A nanobody against a DUF4864 domain-containing protein

Where charged and nonpolar groups lie close together on a protein surface, a binder must cover the nonpolar ones without stripping water from charges it cannot pair. A nanobody faced this problem on a DUF4864 domain-containing protein from Hyphomicrobiales. All structures and binding effects described here were model predictions, and experiments might show otherwise.

Target sequence: MQLIARALIALALLLSCSNGPADAQQKTLAPAAVPAQPSLPVTLEQALYLIRSTLLTLNDANRTGNYTVLRDLAAPDFQARNTAADLGLNFLDLRRRNFDLYGAALLPPQFTEAPSLDPRGMLRLAGYIPTQPQQIKFDLVFQIAAGQWRLFGIAIATPEAAPPQPQAQAAAAKPVAPAQKKSP

Starting nanobody: QVQLVESGGGLVQAGGSLRLSCAASGRTDFIRITAWFRQAPGKEREFVAAVNRDGSTNYADSVKGRFTISRDNAKNTVFLQMNSLKPEDTAVYYCAAGWGYKLTSDEEDYYYWGQGTQVTVSS

Folding the sequences together gives this model.
């Protein structure tokens, strides 16, 4: 799997040697060495469908112990790397806790990052479903195969949700991902 | 939102040792497996070693018996102890992290990558 960090490290080493004096003009060149800035590679409606379909398919797999549908809907490379038994082990904690993902059908996902393509052309969707008392935090990767976005990677976590904020229901008009503060 | 930072690289004579560290920060709750890969100039990047959150490990044949990968769960840090270093071990060493439980050598299973640290072994 080719990730952004590999490409960035190689490019950073080369650029630090060659382009010191023209830093203001070279800013556009240095960012251009990263993957092309994506126009949104899918509509927001398609992104919402992919998130909800994936999470609800996982929920049915957790409820039944049968992960073959989740695997078979995924991209060929994901299928080659994961058996249905592997997927059962990956999600065993959710199943043991009877953690229900049905909130993915009922609540709008909140993106923590804009939908984007990675350097391999894979779509990444990251965010959470704001369920209580624990939210459904997700990171999903999709590969285009035969004209369809098919699952390539999936991670789920269930952190404690912040308490509901009555004042913020309308005042926050838009969901705002928490700013990533640089220092703890 | 996961940041991996490698440290501990440097110059060492053949037969010497180095210990690399990979510190993970951010959304580390997704990380199940962590690995080291390396890339020598002009060569393809290759797998070195991996460790699962449960402590199980996998090593490339070329480093078995000389390198040890380990994990400090309290600090979200993974180490690579490299002993009996050879000039052939000269490379940039990359830390990578993934979501699955399997200790794979396939780069496609690692979604987060560090920027790398240079290791140079002189003869």
């Amino acid at each position: 799997m080719q990730l952004i960090a590999r490409a960035l490290i190689a490019l950073a080493l080369l650029l630090s040697c060659s382009n010191g004096p023209a830093d203001a003009q070279q800013k556009t060149l240095a960012p251009a060495a990263v993957p092309a800035q994506p126009s949104l590679p899918v509509t927001l409606e398609q992104a919402l469908y992919l998130i909800r379909s994936t999470l609800l398919t996982l929920n049915d797999a957790n409820r039944t112990g049968n992960y073959t549908v989740l695997r078979d809907l995924a991209a060929p490379d994901f299928q080659a790397r994961n058996t249905a038994a592997d997927l059962g082990l990956n999600f065993l904690d959710l199943r043991r806790r009877n953690f229900d993902l049905y909130g993915a059908a009922l609540l709008p996902p909140q993106f923590t990052e804009a939908p984007s393509l990675d350097p391999r052309g894979m779509l990444r969707l990251a965010g959470y479903i704001p369920t209580q008392p624990q939210q459904i935090k997700f990171d999903l990767v999709f590969q285009i195969a035969a004209g369809q976005w098919r699952l390539f990677g999936i991670a789920i976590a269930t952190p404690e949700a912040a308490p509901p904020q009555p004042q913020a229901q309308a005042a926050a008009a838009k969901p705002v991902a928490p700013a990533q503060k640089k220092s703890p | 939102q996961v940041q991996l930072v490698e440290s501990g690289g440097g110059l060492v004579q053949a037969g010497g040792s180095l210990r690399l560290s990979c510190a993970a920060s951010g959304r580390t709750d997704f990380i199940r497996i962590t690995a080291w890969f390396r890339q020598a100039p002009g060569k393809e990047r290759e797998f070195v070693a991996a460790v699962n959150r449960d402590g199980s490990t996998n090593y490339a044949d070329s480093v078995k018996g000389r390198f040890t990968i380990s994990r400090d769960n309290a600090k979200n840090t993974v180490f690579l102890q490299m002993n009996s270093l050879k000039p052939e071990d000269t490379a940039v060493y990359y830390c990578a992290a993934g979501w699955g439980y399997k200790l794979t050598s396939d780069e496609e299973d690692y979604y987060y990558w560090g920027q790398g640290t240079q290791v140079t072994v002189s003869s």

Residues were numbered sequentially along each chain, not by an antibody scheme. Each variant was made from, and compared with, the best design so far, called the parent.

The variant R32K, G100S outperformed the starting design in silico and became the parent. The start had no reliable placement on the target. Now Lys32 in CDR1 grazed the target's Asn90 and Ile156, and Ser100 in CDR3 grazed its Asn82 and Asn90. Such light contacts hardly explained the gain, although replacing glycine may have stiffened the loop.

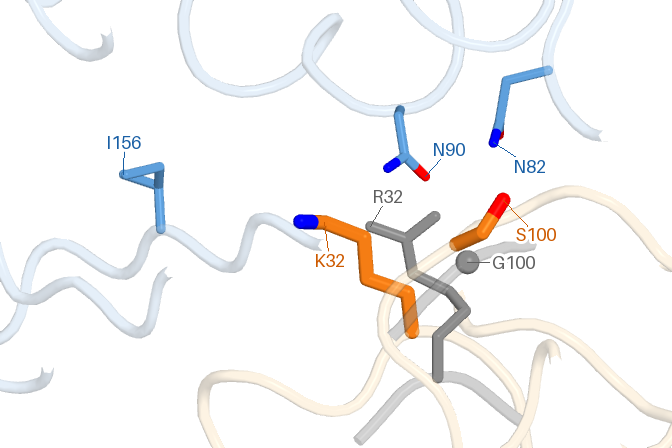
R32K and G100S near target Asn82, Asn90 and Ile156, with old side chains gray, new ones orange and target residues blue. In every panel, a dashed line is a polar contact in that particular model; some don't hold up in repeat predictions, and the text doesn't count them.

W99T with S100R was computed to be strongly unfavorable, leaving no dependable pose. Trp99 in CDR3 had lain against the target's strand residues Asp139, Val141, Gly153, Ile154 and Ala155. Threonine probably could not cover that area, though arginine might also have crowded the spot where Ser100 made light contact.

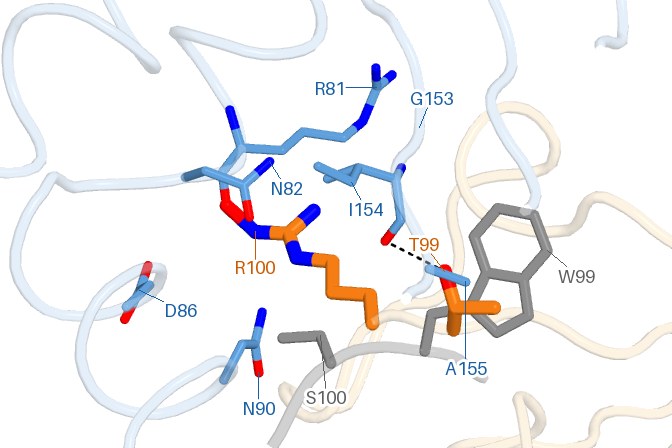
W99T and S100R with target Arg81, Asn82, Asp86, Asn90 and Gly153 to Ala155.

D109Y, in CDR3, underperformed badly in silico. Asp109 had formed a salt bridge with the target's helical Arg81, and with tyrosine the binder could not be placed reliably. This single edit suggested that the position needed a negative charge, a small side chain or both.

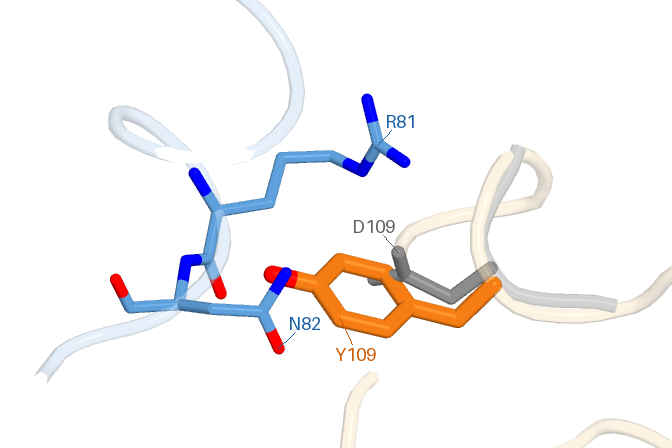
D109Y laid onto the parent's pose, beside target Arg81 and Asn82.

Pairing F30P with Y101F was computed to be highly unfavorable, and no clear pose emerged. Phe30 in CDR1 had covered the target's Lys137 to Asp139 and Ala155 to Ala157, while Tyr101 in CDR3 had rested on its Leu89 and Asn90. Proline would cover less and constrain the backbone, but the two effects were not separable.

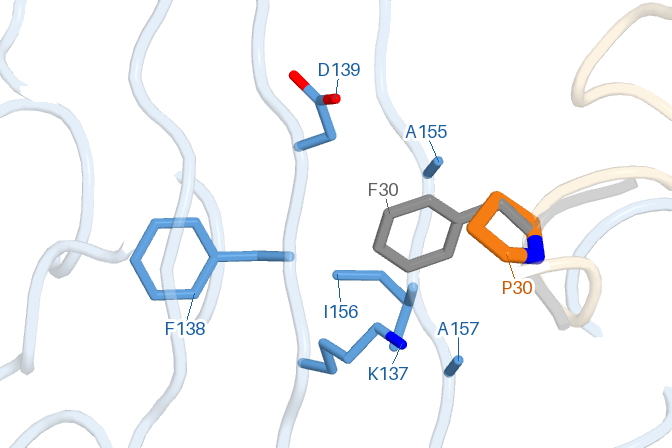
F30P laid onto the parent's pose, with target Lys137 to Asp139 and Ala155 to Ala157.

F30K with Y101S also fell far below the parent in silico. Two aromatic rings were removed, and the pose became uncertain. Lysine may have brought an unwelcome positive charge near the target's Lys137, while serine offered little to lay against its Leu89 and Asn90.

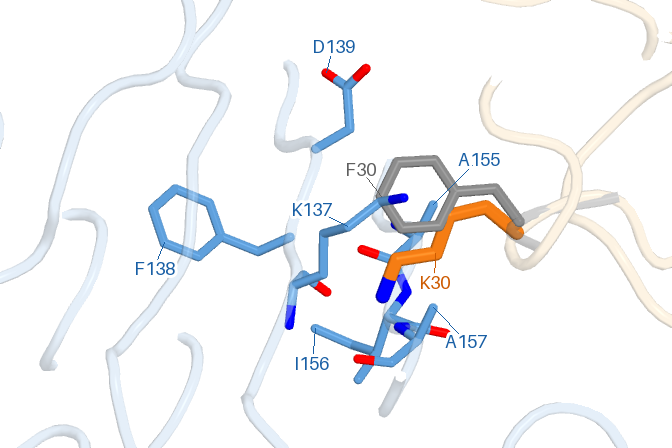
F30K laid onto the parent's pose, with target Lys137 to Asp139 and Ala155 to Ala157.

The computed effect of D29M with K102N was severely unfavorable. Asp29 in CDR1 had paired with the target's Lys137. Lys102 in CDR3 had paired with its Asp86 and hydrogen-bonded to its Arg81 backbone. Neutral replacements could form neither salt bridge, which plausibly explained the lack of a settled pose.

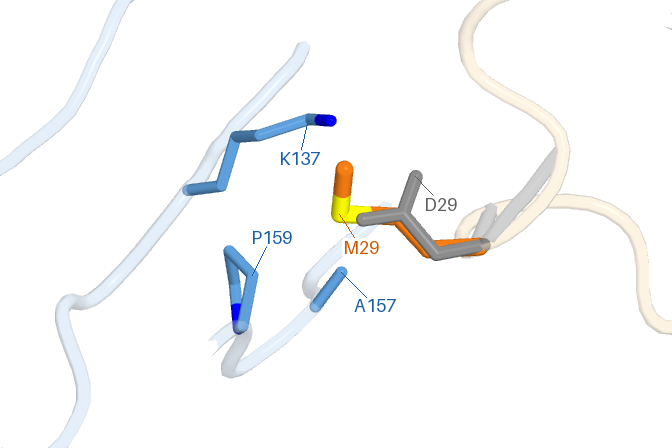
D29M laid onto the parent's pose, near target Lys137, Ala157 and Pro159.

Y111F, in CDR3, was computed to be favorable and was carried forward. Tyr111 had hydrogen-bonded to the backbone of the target's Phe152, whereas Phe111 packed against its Val141, Phe152 and Gly153. Dropping the hydroxyl apparently let the ring settle on a nonpolar patch, a fit worth more than the hydrogen bond.

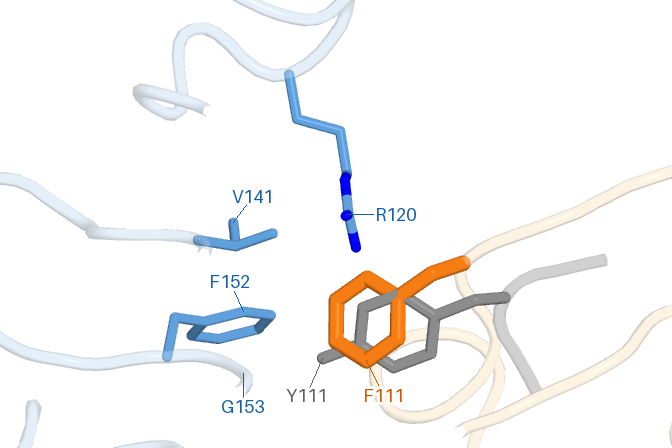
Y111F with target Arg120, Val141, Phe152 and Gly153.

Combining F30L with Y112L underperformed by a wide margin in silico and gave no trustworthy pose. Phe30 had made broad contact with the target's strands, while Tyr112 in CDR3 had only brushed its Arg124 and Asp139. Either ring, or both, might have been missed.

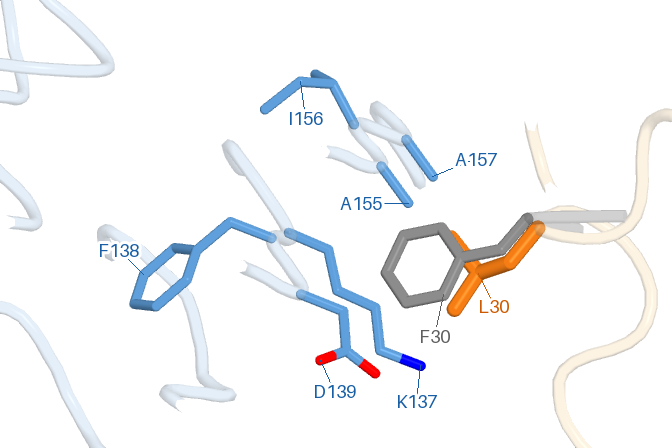
F30L laid onto the parent's pose, with target Lys137 to Asp139 and Ala155 to Ala157.

W99V with S100H was computed to be very unfavorable, with the binder's position unresolved. Besides covering the strands, Trp99 had made a backbone hydrogen bond to the target's Asn90, which Ser100 just reached. As before, a small branched residue at 99 came with a larger one at 100, so lost packing and crowding both remained possible.

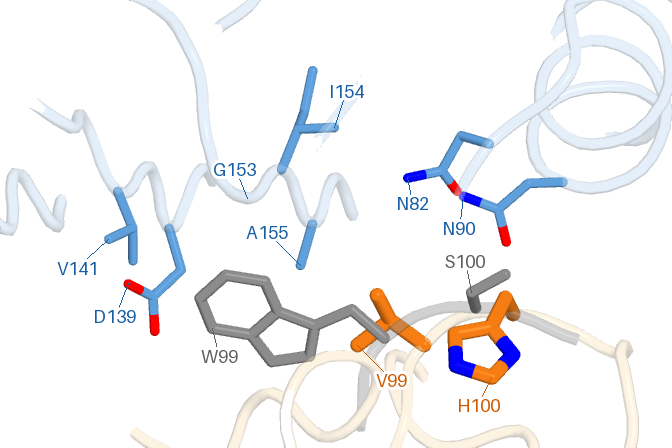
W99V and S100H with target Asn82, Asn90, Asp139, Val141 and Gly153 to Ala155.

F30L alone was computed to be about neutral and was not kept. Leucine still touched the target's Lys137 and Ala155 to Ala157 but no longer its Phe138 or Asp139. The binder's Arg27 gained hydrogen bonds to the target backbone at Gly127 and Phe138, perhaps compensating. The earlier double edit therefore probably suffered from Y112L, alone or in combination.

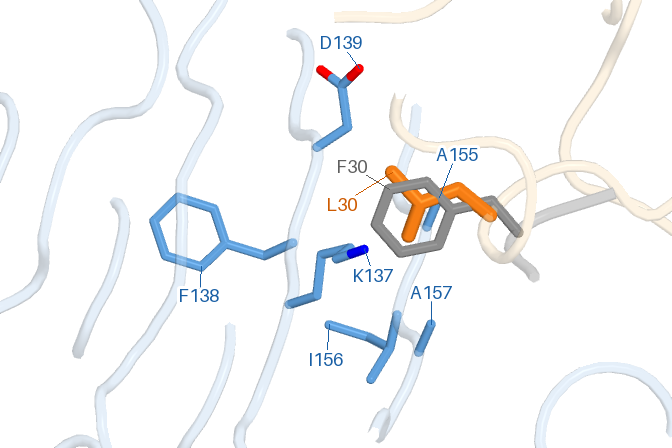
F30L with target Lys137 to Asp139 and Ala155 to Ala157.

Together, Y101F and E108L outperformed the parent in silico, and both were retained. Glu108 in CDR3 had formed a salt bridge with the target's Arg81 but sat near its like-charged Asp77. Leucine packed against both and against the target's Phe152, probably relieving repulsion. Phe101 lost its packing on the target's Asn90 but kept the backbone hydrogen bond. Neither edit could be credited alone, though this tolerance of Y101F cast suspicion on proline in the F30P variant.

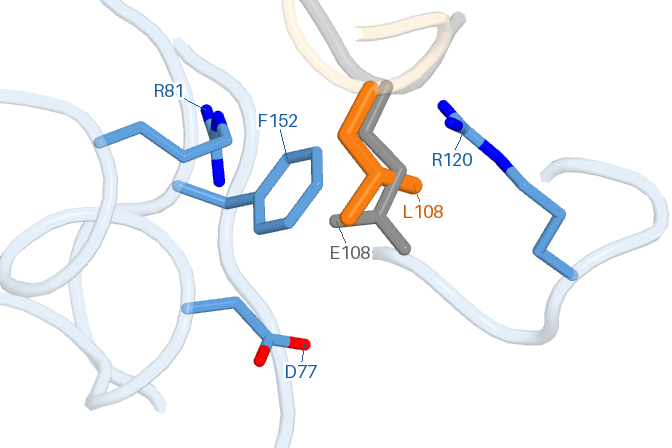
E108L with target Asp77, Arg81, Arg120 and Phe152.

F101H with F111L was computed to be unfavorable. His101 preserved the backbone bond to the target's Asn90, but Leu111 only skimmed the patch around its Val141 and Gly153. The pose shifted: Asp29 lost its salt bridge, and Trp99 left the target's Asp139 and Asn90 while gaining its Phe78, Asn82 and Leu87. Poorer filling at 111 may have let the binder slide.

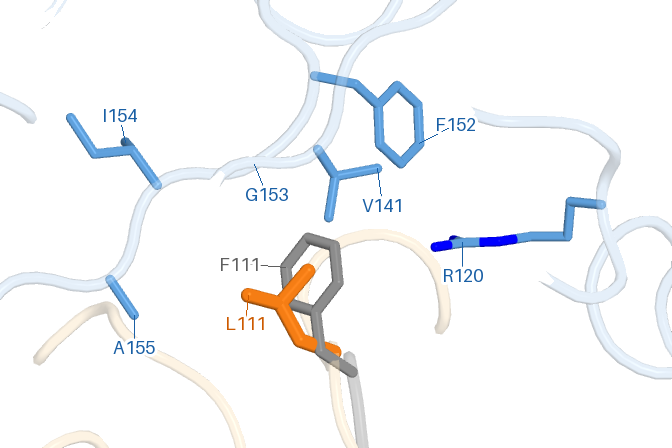
F111L with target Arg120, Val141 and Phe152 to Ala155.

The variant D29W, S100N underperformed greatly in silico. Trp29 packed against the target's Lys137 and Ala157 without the former salt bridge, Asn100 gained a hydrogen bond to its Asn82, and the pose moved. Added bulk at either position, or the lost charge, may have outweighed the new bond.

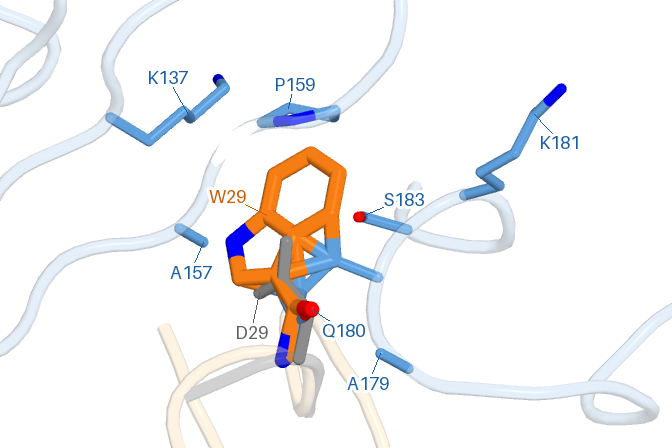
D29W with the parent laid onto the new pose, near target Lys137, Ala157 and Pro159.

For L108W with Y112R, the computed outcome was sharply unfavorable, and no convincing pose remained. Tryptophan may have been too large for the space Leu108 occupied by the target's Asp77, Arg81 and Phe152. Tyr112 had only grazed the target's Asp139, so its contacts did not explain why replacing it again accompanied a large loss.

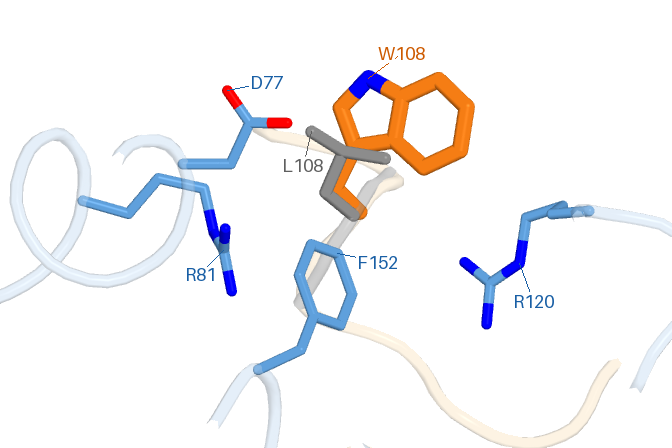
L108W laid onto the parent's pose, with target Asp77, Arg81, Arg120 and Phe152.

D29E with W99F performed about level with the parent in silico and was not adopted. Glu29 touched the target's Ala157 but made no salt bridge. Phe99 kept most of the strand packing, losing the target's Val141 and the bond to its Asn90. Other contacts rearranged, including a new hydrogen bond from Tyr112 to the target's Asp139. A smaller ring at 99 thus seemed adequate, and the bridge at 29 dispensable in this setting.

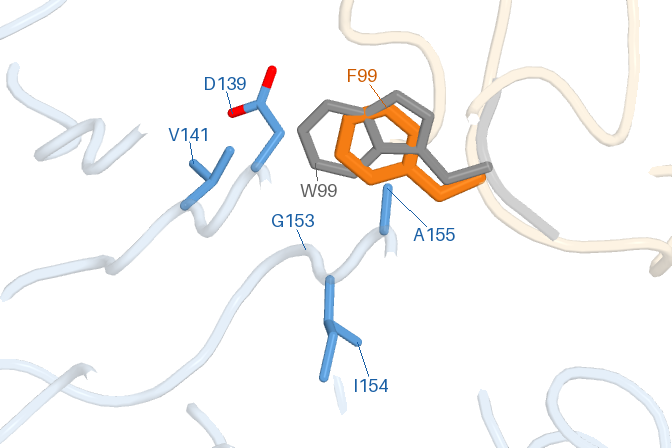
W99F with target Asp139, Val141 and Gly153 to Ala155.

L103P made no appreciable computed difference, and the parent stayed. Neither residue at this CDR3 position touched the target consistently, and the loop apparently accommodated proline.

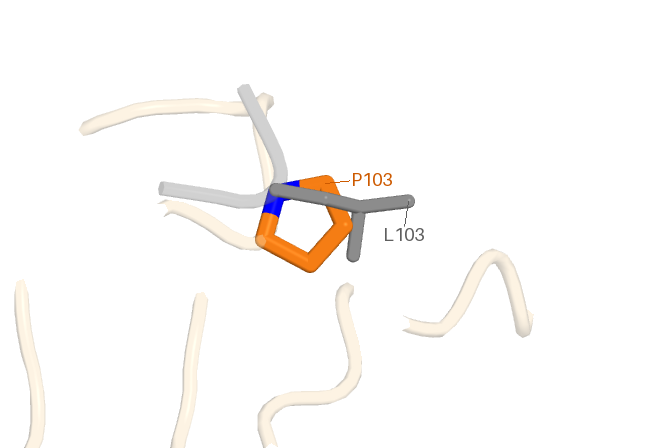
L103P, with no target residue close enough to be drawn.

On its own, F111L was computed to be strongly unfavorable. Phe111 had packed on the target's Val141, Phe152 and Gly153, and leucine left no reliable pose. A flat ring probably suited the surface exposed by glycine better than a branched chain did. The contacts did not explain why the loss was milder alongside F101H.

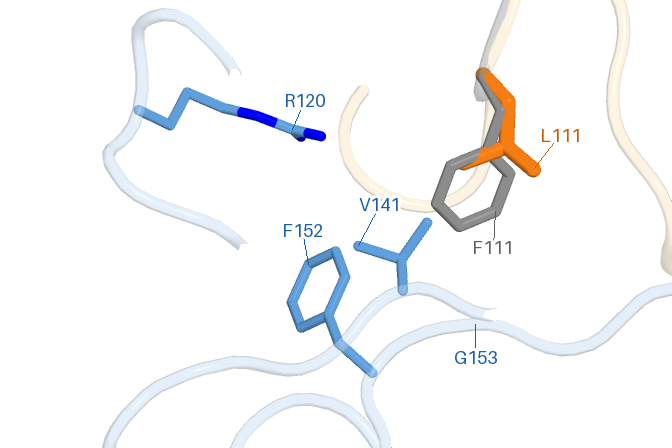
F111L laid onto the parent's pose, with target Arg120, Val141, Phe152 and Gly153.

The best design overall carried R32K, G100S, Y101F, E108L and Y111F. It far outperformed the start in silico, and its interface was predicted with confidence.

Final nanobody: QVQLVESGGGLVQAGGSLRLSCAASGRTDFIKITAWFRQAPGKEREFVAAVNRDGSTNYADSVKGRFTISRDNAKNTVFLQMNSLKPEDTAVYYCAAGWSFKLTSDELDYFYWGQGTQVTVSS

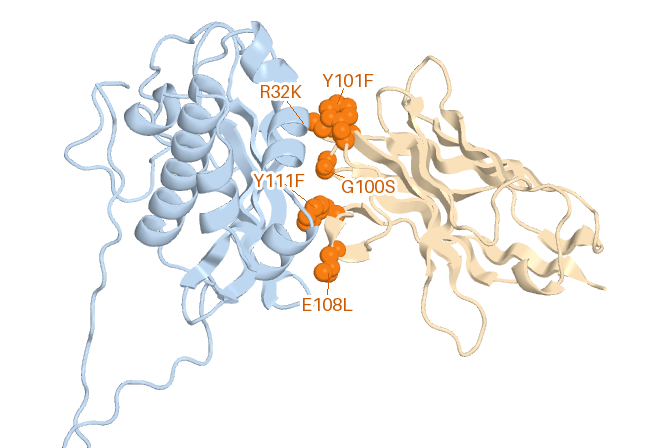
The final complex, with the target pale blue, the binder pale orange and side chains that differ from the start as orange spheres.

On the target's strands, the predictions favored nonpolar cover from the binder: phenylalanine at 111, an aromatic ring at 99, and phenylalanine or leucine at 30. Along the helices they favored the binder's Asp109 against target Arg81, Lys102 against target Asp86, and leucine at 108 near target Asp77. The binder's Lys32 and the backbone at 99 and 101 hydrogen-bonded to target Asn90, while Asp29 paired with target Lys137, although glutamate was tolerated there.

The clearest changes to avoid, on these predictions, were leucine at binder position 111 and tyrosine at 109. With less certainty, because the edits came in pairs, the predictions also argued against small residues at 99, enlarging Ser100, proline or lysine at 30, tryptophan at 108, removing the charge at 29 or 102, and replacing Tyr112.